# A minibinder for a gammaproteobacterial riboflavin biosynthesis protein

The target was a riboflavin biosynthesis protein from Gammaproteobacteria.

Target sequence: MKLIRGLINLQSQPSACVATIGNFDGVHLGHRAIVERLIKKAKQLGLPSCVLVFEPHPKEFFMGDQCPPRLSCFREKYQQLSQLGIDKLVVLQFNQALREMDAADFVNDILIEKLKIKHLVVGDDFRFGHRRQGNFQLLERMASGQYTLEPTHSILVDGERVSSTLIRQKLASGELEFAEKMLGRRYSMSGKVGYGQQLGRTLNFPTANVAIKRRRIPLSGVFLVKCRWLQEGVEQQAWGAANCGSRPTVDGNNYRLEVHLLGVSPTLYGIELSVDFLASIRAEQKFAGIDELKAQIAKDISQAKALIQKVDISR

Starting binder: MNRFYIEIMEEFGFSRRMQERYYPRFLEYLRENYSEEEIREIYRDYGAFRRALGRFLGEEYAFEV

Every structure and outcome here was a computed prediction, not a laboratory measurement.

## The rim around target Lys59 and Arg131

Our first candidate, P24S+G58A+A62G, was predicted to bind worse than its parent sequence, the starting design. Binder position 24 had no lasting target contact either way. Ala58 settled against target Lys59 and Met63, while Gly62 only grazed the surface. The binder's Glu59 lost its salt bridge to target Lys59, perhaps crowded by the new methyl group, though no substitution was tested alone.

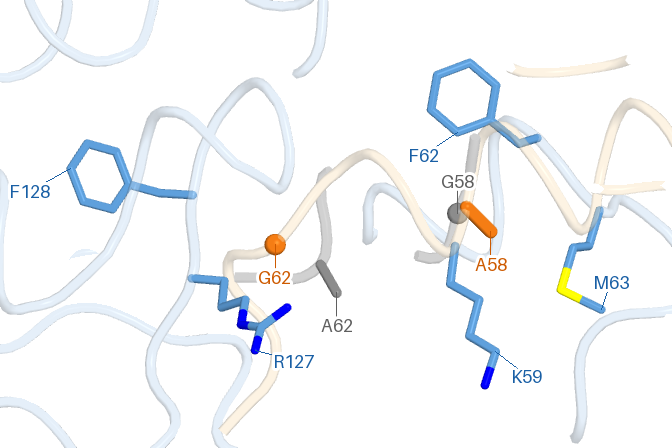
G58A and A62G near target Lys59, Met63 and Arg127, with old side chains gray, new ones orange and target residues blue. Each close-up shows one of several predicted models, with close polar atoms joined by dashes; the discussion ignores those that don't recur across predictions.

For R21A+E32D+L57K, the computed verdict was an impaired binder. Ala21 gave up arginine's salt bridge to target Asp102, and the shorter Asp32 touched target Arg131 without pairing with its charge. Lys57 still lay against target Phe62, but brought a charge to a surface that probably preferred leucine. Any of these could have contributed.

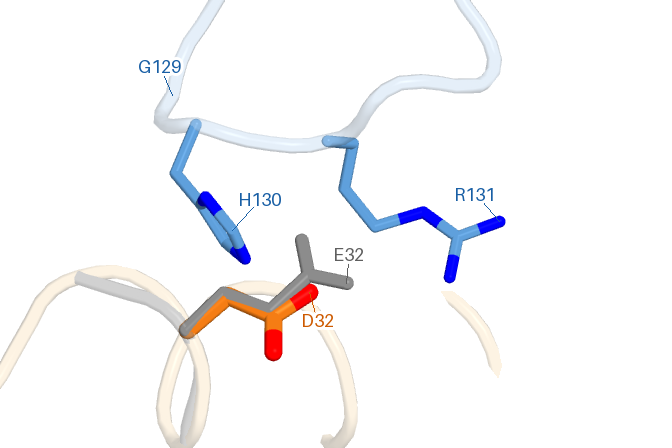
E32D near target His130 and Arg131, with the old binder overlaid on the new pose.

## The patch around target Phe62, Arg99 and Glu100

With G13Y+F14Y in place, predicted binding was far weaker, and the binder could not be placed reliably. In the parent sequence, Gly13 made a backbone hydrogen bond to target Gln96, and Phe14 rested on target Phe62 and Arg99. This loop may have needed glycine's flexibility, or lacked room for the extra atoms.

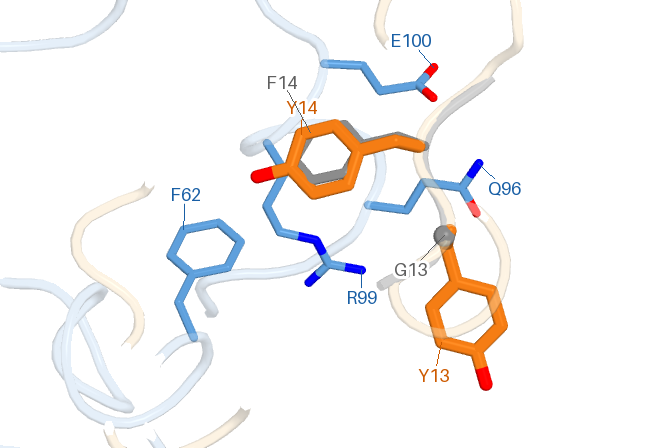
G13Y+F14Y overlaid on the parent's pose, near target Phe62, Gln96 and Arg99.

Once the binder acquired S15Y, the modelled complex was far less stable, and its arrangement was uncertain. Binder Ser15 had hydrogen-bonded through its backbone to target Glu100. Tyrosine has the same backbone, so this lone substitution suggested that the spot called for a small side chain.

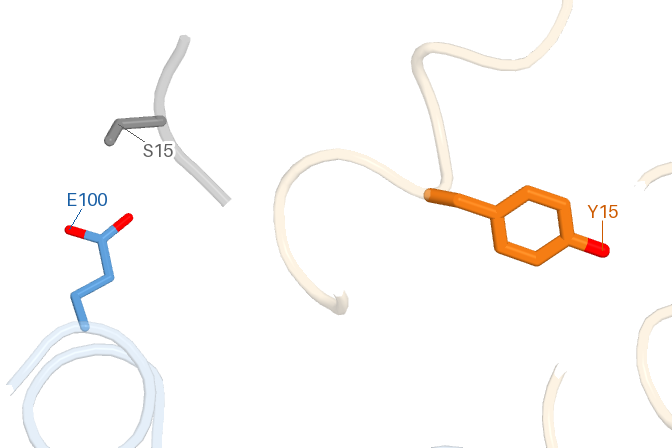
S15Y overlaid on the parent's pose, beside target Glu100.

F14Y+Y61M was expected to weaken binding, and gave no dependable geometry. Binder Tyr61 had nestled among target Pro58, Phe62, Phe94 and Arg99, hydrogen-bonding to the Arg99 backbone. Methionine offered neither ring nor hydroxyl, a plausible cost, although the hydroxyl added at binder position 14 could also have mattered.

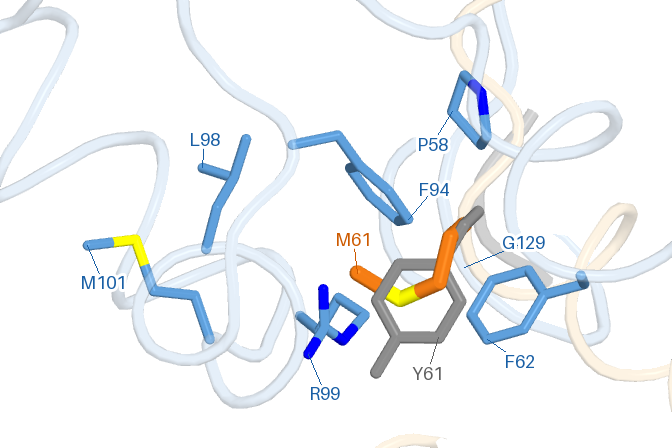
Y61M among target Pro58, Phe62, Phe94 and Arg99.

When F12H+E32W+E64W was introduced, predicted binding declined sharply. The new contacts were too uncertain to read. Previously, binder Phe12 had covered target Phe61 and Phe62, binder Glu32 had paired with target Arg131, and binder Glu64 had only brushed the surface. The more polar histidine may have suited that aromatic patch poorly, and either tryptophan may have been too bulky.

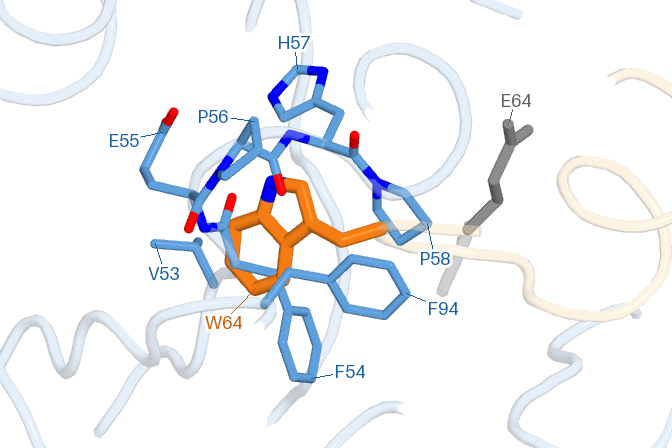
E64W overlaid on the parent's pose, with target Phe54, Pro58 and Phe94.

R21K+G54W made the binder a far worse partner in the prediction, with no clear docking position. Lysine kept the charge that binder Arg21 had offered target Asp102. Binder Gly54, however, had skimmed target Phe62 and Met63, so a large ring there might have pushed the helices apart.

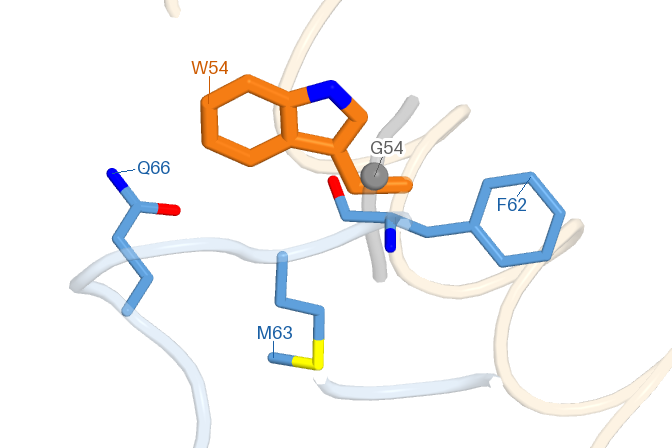
G54W beside target Phe62, Met63 and Gln66.

The predicted verdict on F14N+E64Y was a severely impaired binder, again without a trustworthy placement. Asparagine removed the ring that had lain on target Phe62 and Arg99, while tyrosine added bulk at lightly engaged binder position 64. Either could have been responsible. The starting design remained the parent sequence.

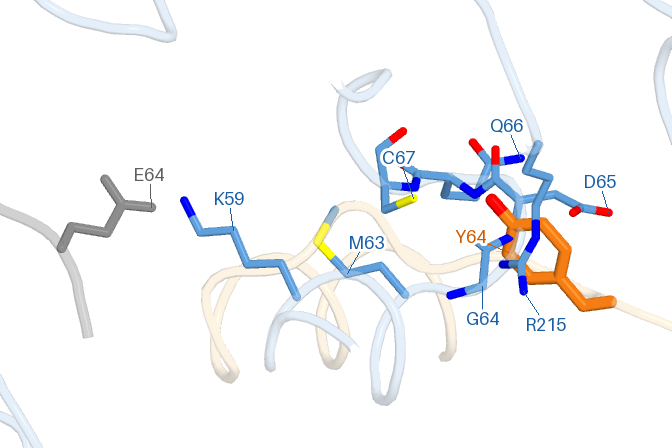
E64Y overlaid on the parent's pose, with target Lys59, Met63 and Gln66.

## The target's His130 loop and the site around Thr165

With R25S in place, predicted binding was stronger. Binder Arg25 had leaned on target His130, whereas Ser25 hydrogen-bonded to it. The binder's Arg21 and Tyr22 now reached that histidine too, and its Arg17 formed a salt bridge with target Asp102. Removing a long, positive side chain probably let the helix settle against this arginine-rich target loop. R25S was carried forward.

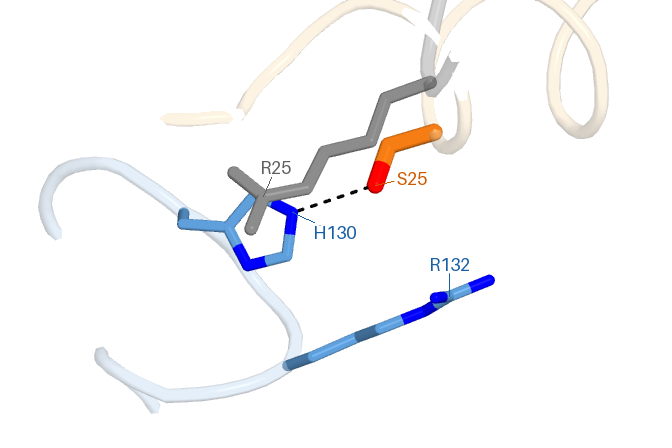
R25S beside target His130 and Arg132.

When that binder acquired E28D+V65D, the modelled complex became more stable. Binder Val65 had touched target His31 and Ile34. Asp65 instead hydrogen-bonded to target Thr165 and, through its backbone, to target His28, Asp125 and Ser164. Carboxylates suit the exposed amides and hydroxyls at the start of a helix, as found here. That may have outweighed losing the salt bridges from binder Glu28 and Glu32 to target Arg132 and Arg131, respectively, though the substitutions were not separated. Both joined the parent sequence.

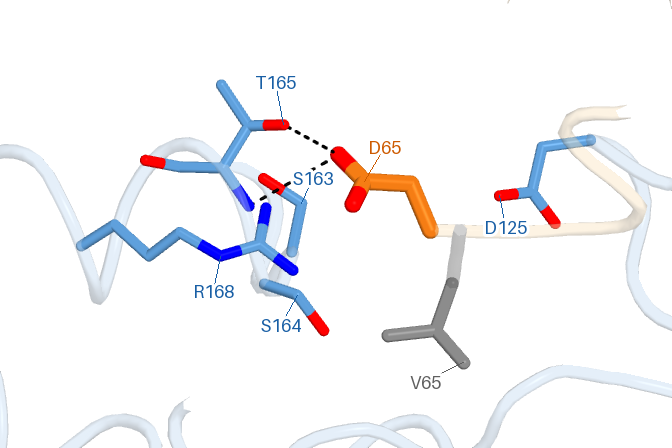
V65D near target Ser163, Ser164 and Thr165, with the old binder overlaid on the new pose.

## The target's Phe62 helix and the binder's tail

F14W+R21T+R51K was expected to weaken binding greatly. Binder Trp14 retained the contacts with target Phe62 and Arg99, and Lys51 the one with target Gln66. Thr21 gained a backbone hydrogen bond to target His130 but lost the salt bridge to Asp102. Links from binder Ser15 to target Glu100 and binder Glu59 to target Lys59 also went, so disturbed polar contacts were a possible cause.

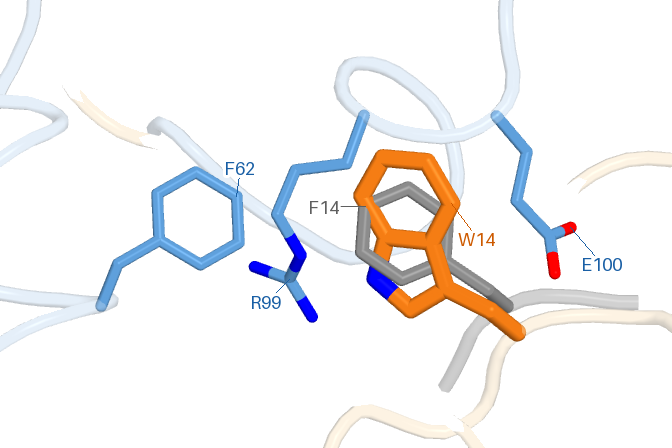
F14W against target Phe62, Arg99 and Glu100.

When D65E was introduced into the parent sequence, predicted binding declined. The charge was unchanged, yet binder Glu65 lost aspartate's hydrogen bonds and merely grazed the site around target Ser164. One extra methylene apparently spoiled the fit, so Asp65 stayed.

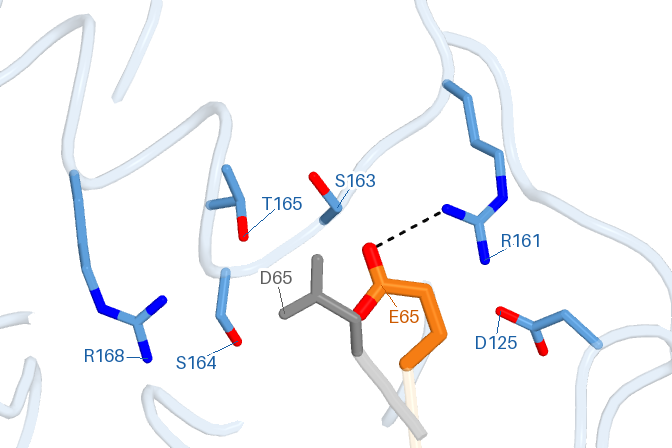
D65E near target Asp125, Ser164 and Thr165.

E60M+F63L+E64D made the binder engage the target better in the prediction. Binder Met60 kept the backbone pairing with target Gly129 and lay along Gly129, His130 and Arg131. Leu63 remained against target Phe54 and Phe128, exchanging Ile21 and Pro58 for Gly22 and Phe126. Binder Asp64 preserved the hydrogen bonds that glutamate had by then formed with target Asn23, Phe24 and His31, but no longer sat close to the negative Asp125. Reduced repulsion was a plausible benefit, although no substitution could be credited alone. All were carried forward.

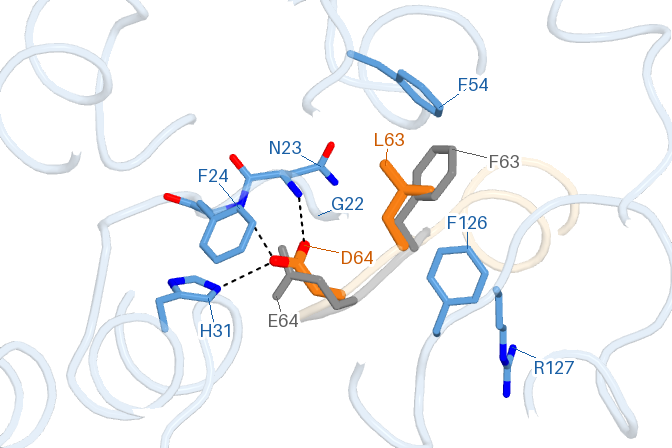
F63L and E64D among target Gly22, Asn23, His31, Phe54 and Phe126.

For R51H+R55W+G58Q, the computed verdict was an impaired binder. His51 added a hydrogen bond to target Gln66, and binder Trp55 and Gln58 both pressed on target Lys59, whose salt bridge with binder Glu59 disappeared. As with G58A, added packing around that lysine may have displaced a more useful charge pair. The candidate was not kept.

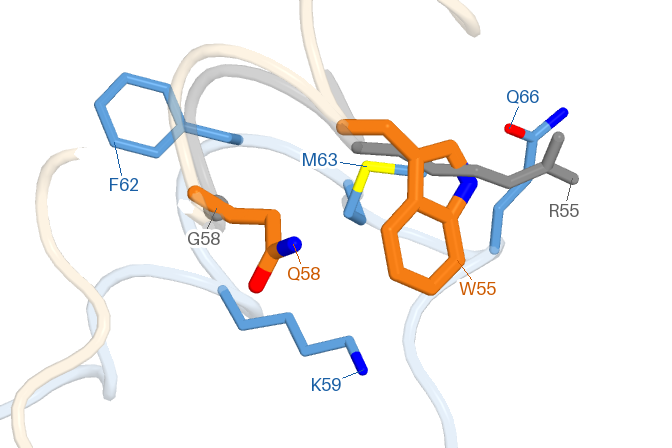
G58Q and R55W near target Lys59, Phe62 and Met63.

## What the target wanted from a binder

The best design carried R25S+E28D+E60M+F63L+E64D+V65D. It had a confidently modelled interface and was predicted to bind far better than the start.

Final binder: MNRFYIEIMEEFGFSRRMQERYYPSFLDYLRENYSEEEIREIYRDYGAFRRALGRFLGEMYALDD

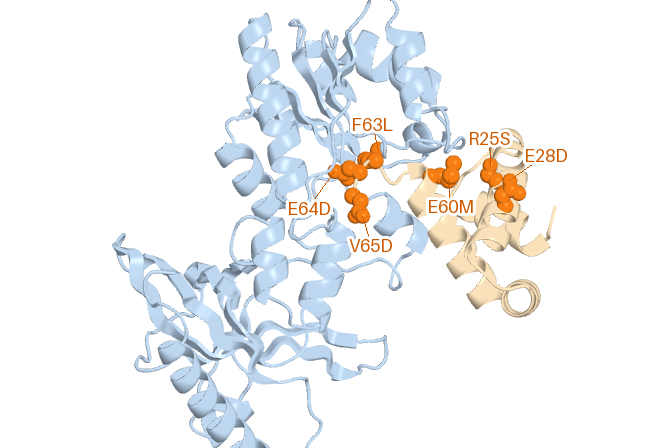
The whole final complex, with the target pale blue, the binder pale orange and side chains that differ from the start as orange spheres.

The predictions favored a hydrophobic center, with binder Phe12, Phe14, Leu57 and Tyr61 around target Phe62, and binder Leu63 against target Phe54 and Phe128. They favored serine at binder positions 15 and 25, facing target Glu100 and His130, and short acidic side chains at 64 and 65, facing target His31 and Thr165. The best design also laid Met60 along the target's His130 loop and kept salt bridges from Arg21 to target Asp102 and from Glu59 to target Lys59.

They argued against bulk at binder positions 13, 15, 54 and 58, against replacing the central aromatic residues, and against lengthening Asp65. Only positions 15, 25 and 65 were changed alone, so the other preferences remained inferences from contacts and combined substitutions.